Scientist: The target is a hemerythrin-like domain-containing protein from Alphaproteobacteria.
Target sequence: MELAHAQMLRLCALLEEVADSLPASIDRRKCMMIACELEPLVRGIHRFEEETLLPAYERVLEQRGRGRGSVERLRAEHIEDECFAGELTEALLVLGRDGSVDNPEALGFMLRGFFEAQRRHVAFEREHVLPEIGCVEA
Starting binder sequence: MVFDEFDRDEQQYIIESLIDRLMMLAAKIVLRKKKNGEEVNPEEFRKIASKAESMRDKAKDAEGDDLKDIYDAVIDLLKEL

Computed backbone of the complex, before any changes:
Amino acid sequence: MELAHAQMLRLCALLEEVADSLPASIDRRKCMMIACELEPLVRGIHRFEEETLLPAYERVLEQRGRGRGSVERLRAEHIEDECFAGELTEALLVLGRDGSVDNPEALGFMLRGFFEAQRRHVAFEREHVLPEIGCVEA
Amino acid sequence: MVFDEFDRDEQQYIIESLIDRLMMLAAKIVLRKKKNGEEVNPEEFRKIASKAESMRDKAKDAEGDDLKDIYDAVIDLLKEL
Repeated sequence: MELAHAQMLRLCALLEEVADSLPASIDRRKCMMIACELEPLVRGIHRFEEETLLPAYERVLEQRGRGRGSVERLRAEHIEDECFAGELTEALLVLGRDGSVDNPEALGFMLRGFFEAQRRHVAFEREHVLPEIGCVEA
Repeated sequence: MVFDEFDRDEQQYIIESLIDRLMMLAAKIVLRKKKNGEEVNPEEFRKIASKAESMRDKAKDAEGDDLKDIYDAVIDLLKEL
């Protein structure tokens, strides 16, 4: 789990660099590289969480008589964020090929929403999910 | 989802999570309209962003019914999109 969190946070930093480069200082090669890697990385991390982390957390919540709404929210985020990753991939391909996009303000807004959402997702898992499972992966 | 059954930290996370996606959905709508050649009102998505940031700030110290009111407002905005 710690490796997956590190990979996601590195992706967030790369996306933040792209957002900061808009509209005028775009690294086109970086955009193309991120566009190729974004969806596979996001889906791979989500698969790992759904197969290992979330089932363990769900069992802990059940054992403690707590509702499963946070697990439902985390699973919904996986679905939603894979869709947003697809949208970002399309935009990053355009940005990498053309050096510009029609609406850099909207793209910047979406990039920032996405990487802040991922940082918040990781923080919740580190601060609440992992401690309650009692499973710490170093 | 039964918001009142969550503890305060979970409630905070859920609101922030929904606000993140509200902002991304608003951006997606703008990008889709531009891709389709439709006119975009830039003030409208900036209004959504401003409202989202206001709700995020209010949620930091809110509790109980006040936090529930913010959650309901976020849900209402998501339904409008």

Colleague: Everything here is computed, not measured: a structure prediction model supplies the complexes, and each mutation's effect comes from comparing its scores for the interface.

Scientist: The first candidate is tyrosine 13 to threonine. Tyr13 is in the binder's helix 1, where it packs against the target's Leu74, Glu77, Arg120, His121 and Phe124 and hydrogen-bonds to Glu77. Verdict on this mutation?

Colleague: Detrimental, by a large predicted margin, so the starting design remains the running best. The model no longer settles on a reliable placement for the binder, so new contacts can't be read. Probably threonine is too small, and lacks the aromatic ring, to fill tyrosine's place.

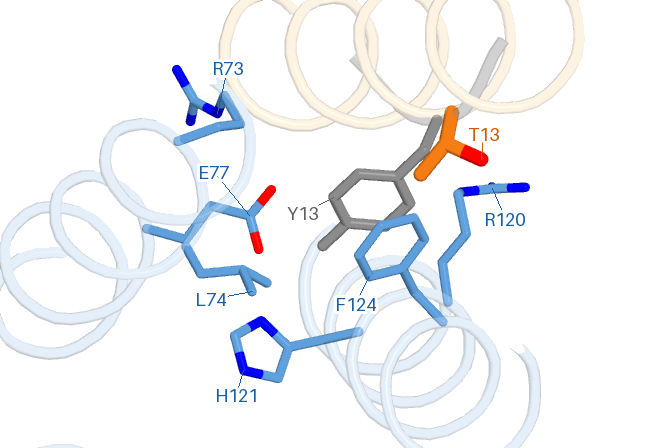
Close-up of tyrosine 13 to threonine laid onto the earlier design's pose, old side chain gray, new one orange, and target residues including Glu77, Arg120 and Phe124 blue. These views use one predicted model apiece and draw its polar contacts as dashes; the discussion ignores those that don't recur across predictions.

Scientist: Next is arginine 21 to lysine, also in helix 1. Arg21 forms salt bridges with the target's Glu77, Glu80 and Asp81 and packs on Glu77 and Phe84, though it also sits near Arg73, a like charge. Tell me whether the mutation leaves the binder binding the target better or worse than the running best.

Colleague: Worse, the model predicts, so Arg21 stays. Lys21 keeps a salt bridge only with Asp81, packs on Glu80, and is still near Arg73. The positive charge survives, but lysine seems to engage fewer of the acidic residues than arginine does.

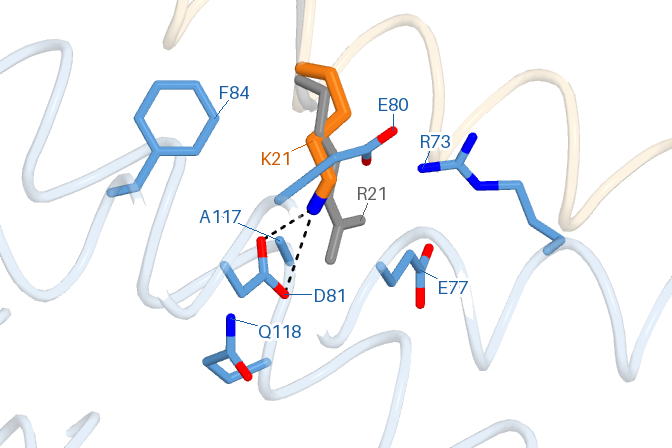
Close-up of arginine 21 to lysine, with target residues including Glu77, Glu80, Asp81 and Phe84.

Scientist: Then lysine 35 to glutamate, further along helix 1. Lys35 makes a salt bridge with the target's Glu90. With respect to the target, is this variant predicted to be an improvement on the running best?

Colleague: No, a step backward, and it is set aside. Glu35 has no lasting contact with the target. The likely reason is charge: a negative side chain can't pair with Glu90 and should be repelled by it.

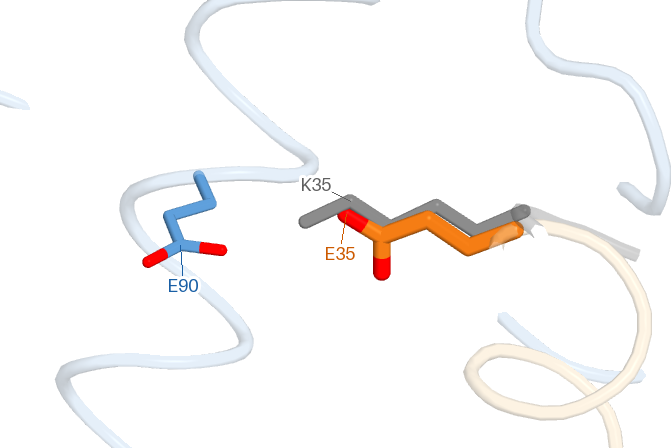
Close-up of lysine 35 to glutamate, with the target's Glu90.

Scientist: Glutamate 16 to alanine, again in helix 1. Glu16 packs on the target's Arg120 and forms a salt bridge with it. If this mutation went into the binder, would the complex be more or less stable?

Colleague: About equally stable, by prediction, so the running best doesn't change. Ala16 still packs on Arg120 but can't form the salt bridge. Asp20 of the binder also pairs with Arg120 in the starting design, which may be why losing one partner costs so little.

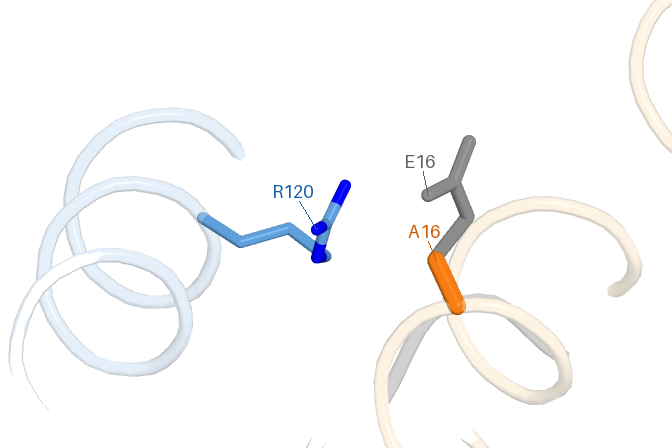
Close-up of glutamate 16 to alanine, with the target's Arg120.

Scientist: Alanine 27 to glycine. Ala27 is in helix 1 and packs on the target's Met110. Is binding to the target preserved in this variant?

Colleague: No, it's predicted to be reduced, and Ala27 is kept. Gly27 only grazes Ala106 and Met110, and Tyr13 loses its packing on His121. Asp20 and Val30 pick up some contacts, but not enough to compensate. Glycine has no side chain to offer Met110, and it also tends to loosen a helix.

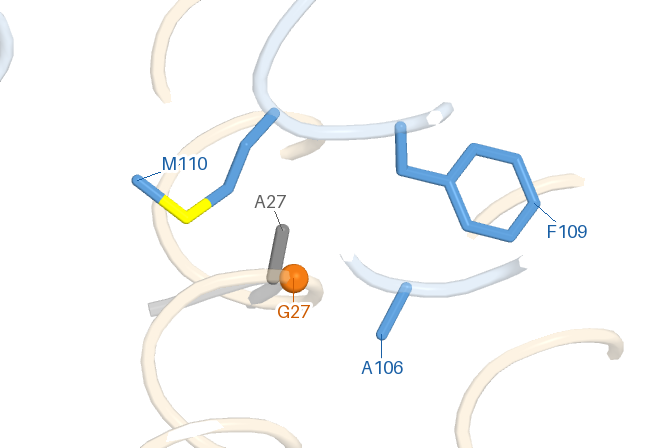
Close-up of alanine 27 to glycine, with the target's Ala106, Phe109 and Met110.

Scientist: Methionine 24 to serine. Met24, in helix 1, packs on the target's Phe84, Gly113 and Phe114. I'm deciding whether to order this variant. Does it bind the target better or worse than the running best?

Colleague: Worse; binding is predicted to drop, and Met24 stays. The binder settles in a different pose, with Ser24 making only a glancing contact with the target's Arg43. A small polar side chain is a poor replacement for a greasy one beside two phenylalanines.

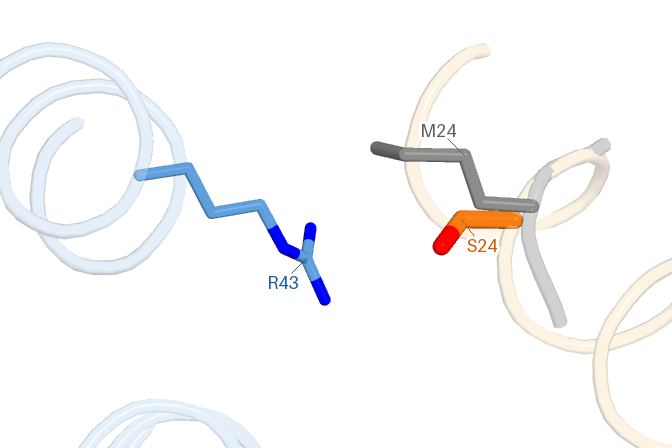
Close-up of methionine 24 to serine, the old binder laid onto the new pose, with the target's Arg43.

Scientist: Leucine 25 to methionine, its neighbor in helix 1. Leu25 makes only marginal contact with the target's Phe84. Verdict?

Colleague: Neutral, as modelled, so the running best stands. Met25 has the same marginal contact with Phe84. One greasy side chain replaces another at a spot that touches little of the target, so a small effect is unsurprising.

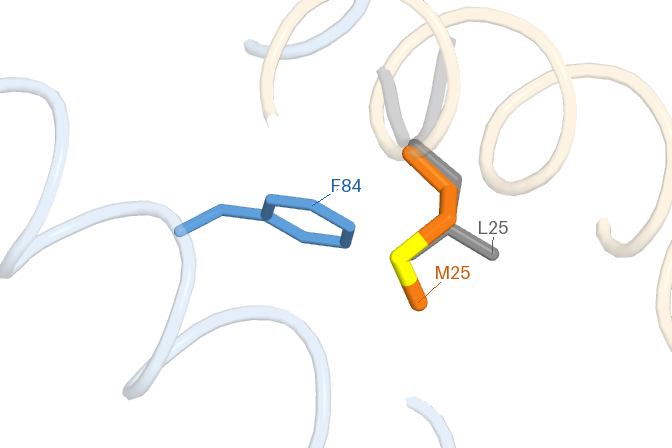
Close-up of leucine 25 to methionine, with the target's Phe84.

Scientist: Back to position 24, now methionine to isoleucine, with the same starting contacts on Phe84, Gly113 and Phe114. Tell me whether it leaves the binder binding the target better or worse than the running best.

Colleague: Worse, and by a large predicted margin, so it isn't carried forward. The model gives no dependable placement, so there are no contacts to interpret. Isoleucine is as greasy as the site seems to like; its branched, stiffer shape may be the trouble, but that is a tentative reading.

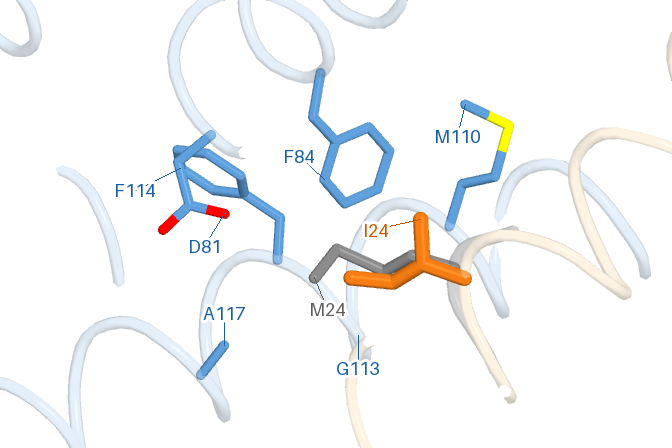
Close-up of methionine 24 to isoleucine, with target residues including Phe84, Met110, Gly113 and Phe114.

Scientist: Now helix 2: arginine 46 to aspartate. Arg46 forms a salt bridge with the target's Glu105. Is this variant predicted to be an improvement on the running best?

Colleague: No, a step backward, so Arg46 stays. Asp46 ends up close to Glu105, negative beside negative. An attraction has probably become a repulsion.

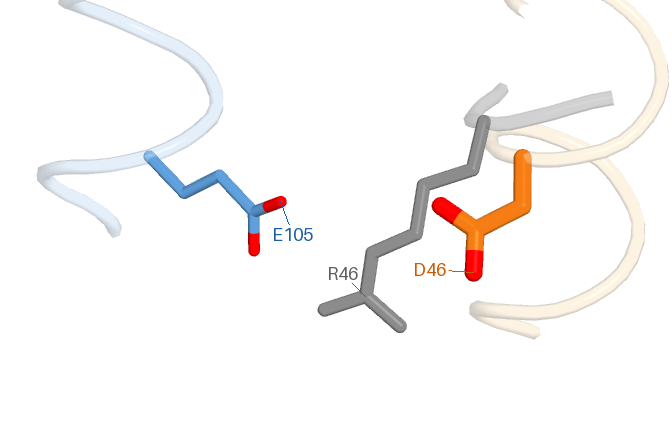
Close-up of arginine 46 to aspartate, with the target's Glu105.

Scientist: Serine 17 to glutamine, in helix 1. Ser17 hydrogen-bonds to the target's Arg73 and Glu77. Would the complex be more or less stable with this mutation?

Colleague: More stable, by a large predicted margin. It is carried forward, and the running best now has Gln17. The new side chain hydrogen-bonds to Glu77, Arg120 and the backbone of Ala117, and packs on all three residues. The binder's Glu10 also switches its salt bridge from Arg66 to Arg73. Glutamine is longer than serine and still polar, which probably lets it reach more partners.

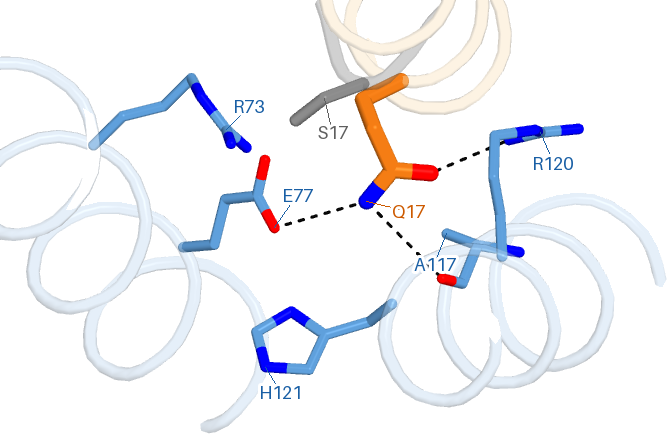
Close-up of serine 17 to glutamine, with target residues including Glu77, Ala117 and Arg120.

Scientist: On that background, tyrosine 13 to phenylalanine. Tyr13 now packs on the target's Arg73, Glu77, Arg120, His121 and Phe124, and keeps its hydrogen bond to Glu77. Is binding preserved?

Colleague: No, it's predicted to be much reduced, and Tyr13 stays. Phe13 packs on Leu74, Arg120 and Phe124, but the hydrogen bond to Glu77 is gone, and Glu10 loses its contacts with Arg73. Phenylalanine keeps the ring and lacks only the hydroxyl, so that polar group seems to matter.

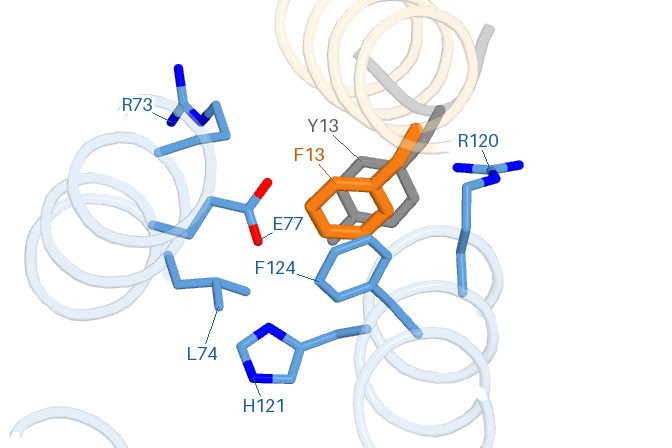
Close-up of tyrosine 13 to phenylalanine, with target residues including Glu77, Arg120 and Phe124.

Scientist: Phenylalanine 45 to leucine, in helix 2. Phe45 packs on the target's Glu105, Ala106 and Phe109. Should I order it: better or worse than the running best?

Colleague: Better; binding is predicted to improve, so Leu45 joins Gln17 in the running best. Leu45 still packs on Ala106 and Phe109 but leaves Glu105, which Arg46 now packs against. Leucine may suit the spot as a smaller greasy side chain, though the contacts alone don't fully explain the gain.

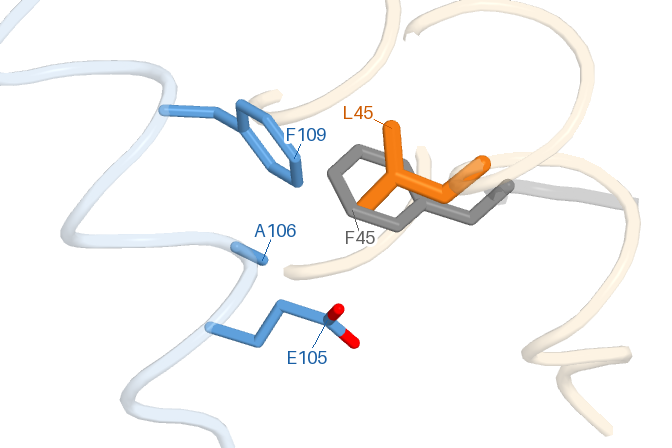
Close-up of phenylalanine 45 to leucine, with the target's Glu105, Ala106 and Phe109.

Scientist: Methionine 24 to isoleucine again, this time with Gln17 and Leu45 in place. Met24 packs on the target's Phe84, Met110, Gly113 and Phe114. Verdict?

Colleague: Neutral, in the model's estimate, and Met24 is retained. Ile24 packs on the same four residues. Tyr13 gains a hydrogen bond to Arg73, while Phe6 and Lys28 each lose a contact. The same mutation looked far worse on the starting design, so its effect depends on the background; the predictions don't show which of the two changes matters.

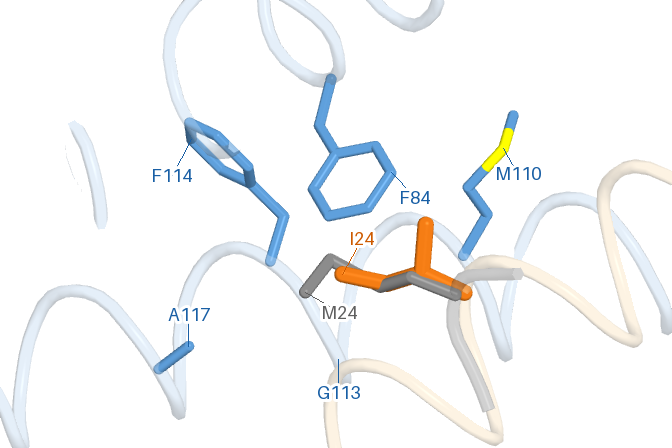
Close-up of methionine 24 to isoleucine, with target residues including Phe84, Met110, Gly113 and Phe114.

Scientist: Arginine 46 to lysine. Arg46 packs on the target's Glu105 and forms a salt bridge with it. Tell me whether this one is better or worse than the running best.

Colleague: Worse, by a wide predicted margin, so arginine remains. The binder shifts to another pose, and Lys46 has no lasting contact there. Lysine carries the same charge, so charge alone doesn't account for the result, and the contacts don't show why the pose moves.

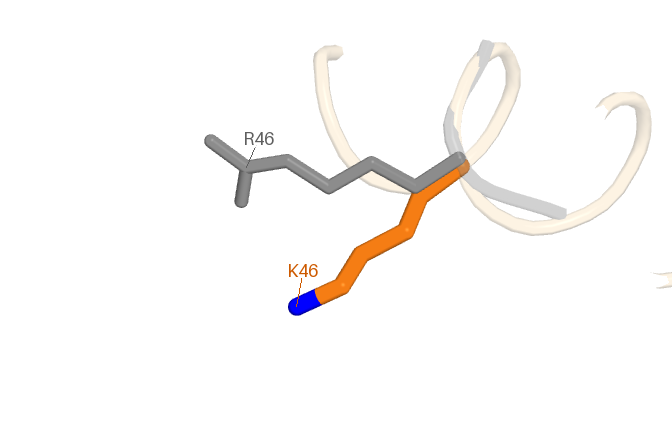
Close-up of arginine 46 to lysine, the old binder laid onto the new pose, with no target residue close enough to be drawn.

Scientist: Alanine 27 to leucine. Ala27 packs on the target's Ala106 and Met110. Is this predicted to be an improvement?

Colleague: No, a large step backward, and Ala27 stays. The pose changes and Leu27 has no steady contact with the target. The likely problem is size: leucine is greasy too, but bulkier than the space seems to allow.

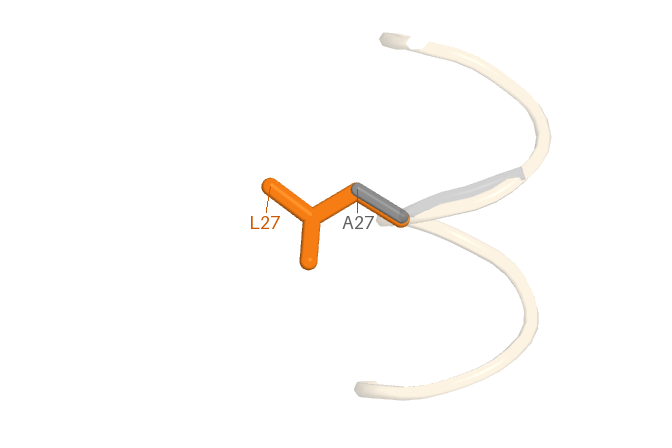
Close-up of alanine 27 to leucine, the old binder laid onto the new pose, with no target residue close enough to be drawn.

Scientist: Leucine 31 to glutamate, in helix 1. Leu31 also packs on the target's Ala106 and Met110. More or less stable?

Colleague: Much less stable, according to the model, so Leu31 is kept. The binder again adopts a different pose, and Glu31 touches nothing consistently. A charged side chain is poorly suited to a greasy patch.

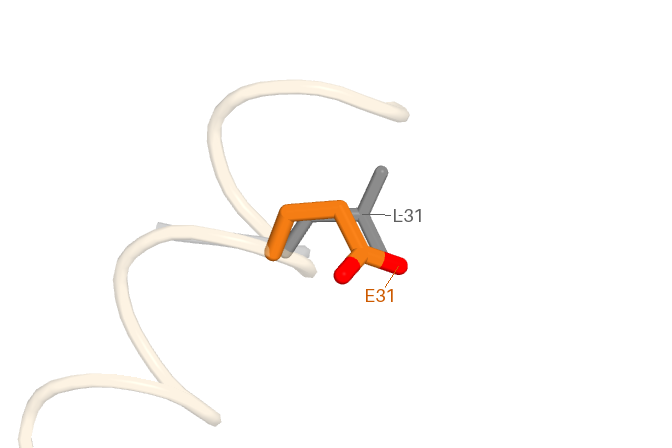
Close-up of leucine 31 to glutamate, the old binder laid onto the new pose, with no target residue close enough to be drawn.

Scientist: Lysine 34 to phenylalanine. Lys34 is in helix 1 and packs on the target's Asp102. Is binding preserved?

Colleague: No, it's predicted to be greatly reduced, and Lys34 stays. The model can't place this binder reliably, so its contacts say nothing. Phenylalanine gives up a positive charge beside an acidic residue, which may be part of the cause.

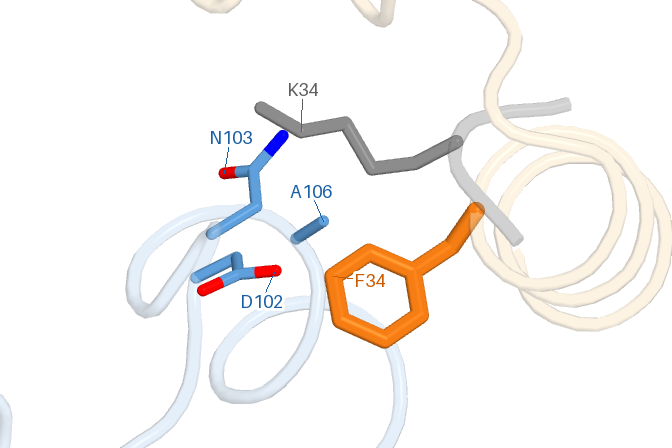
Close-up of lysine 34 to phenylalanine, with the target's Asp102, Asn103 and Ala106.

Scientist: Glutamate 10 to aspartate, near the start of helix 1. Glu10 forms a salt bridge with the target's Arg73, hydrogen-bonds to Ser70, and packs on Arg73 and Phe124. Would you expect better or worse binding than the running best?

Colleague: Worse; binding is predicted to drop sharply, and Glu10 is kept. Asp10 pairs with Arg66 instead, still packs on Phe124, and loses Ser70 and Arg73. The charge is the same, so aspartate's shorter side chain is the likely handicap.

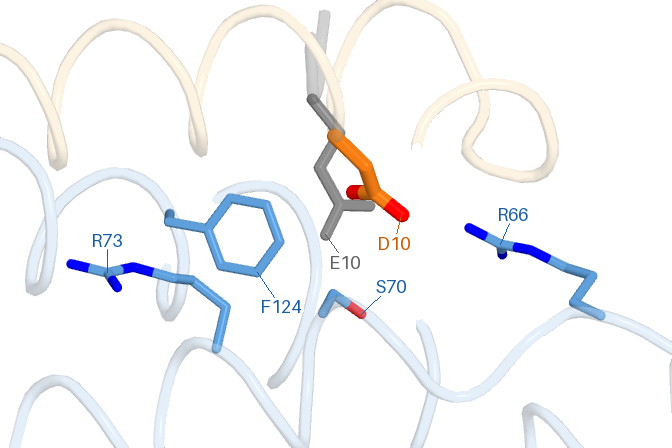
Close-up of glutamate 10 to aspartate, with the target's Arg66, Ser70, Arg73 and Phe124.

Scientist: So which design finishes as the overall best?

Colleague: The starting design with two mutations, serine 17 to glutamine and phenylalanine 45 to leucine. It is predicted to bind far better than the start, though whether it really binds is unknown.
Final binder sequence: MVFDEFDRDEQQYIIEQLIDRLMMLAAKIVLRKKKNGEEVNPEELRKIASKAESMRDKAKDAEGDDLKDIYDAVIDLLKEL

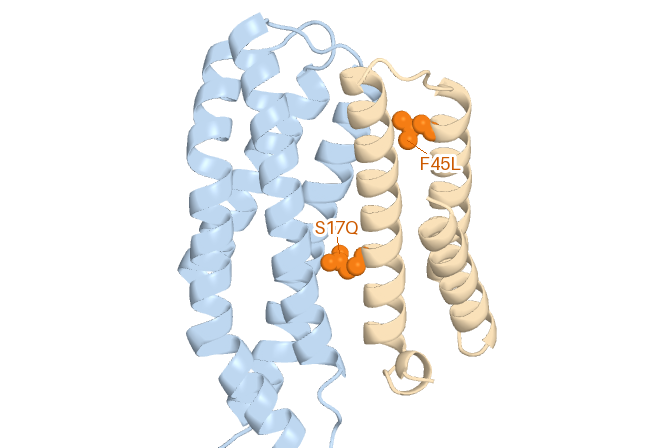
The whole final complex, target pale blue and binder pale orange, with the side chains that differ from the start as orange spheres.

Scientist: What does this target want from a binder?

Colleague: The predictions favor a helix 1 that is polar at one end and greasy further along. Near the target's Arg73, Glu77 and Arg120, they favor tyrosine at 13, with both ring and hydroxyl, a glutamate at 10 rather than the shorter aspartate, and a long polar glutamine at 17. Arginine at 21 suits the acidic Glu80 and Asp81 better than lysine does.

Around Phe84, Ala106, Met110 and Phe114, they favor greasy side chains of the right size: alanine at 27, since both smaller and larger choices lose, and leucine at 31, where a charge does badly. Methionine at 24 is the safe choice; serine does worse, and isoleucine is tolerated only on the improved background. In helix 2, leucine at 45 suits Ala106 and Phe109, and arginine at 46 suits Glu105 better than lysine or aspartate.

Avoid negative charges facing Glu90 or Glu105, and don't replace Lys34 near Asp102 with a large aromatic. Positions 16 and 25 look more forgiving, though each was tried with only one substitution, and on the starting design.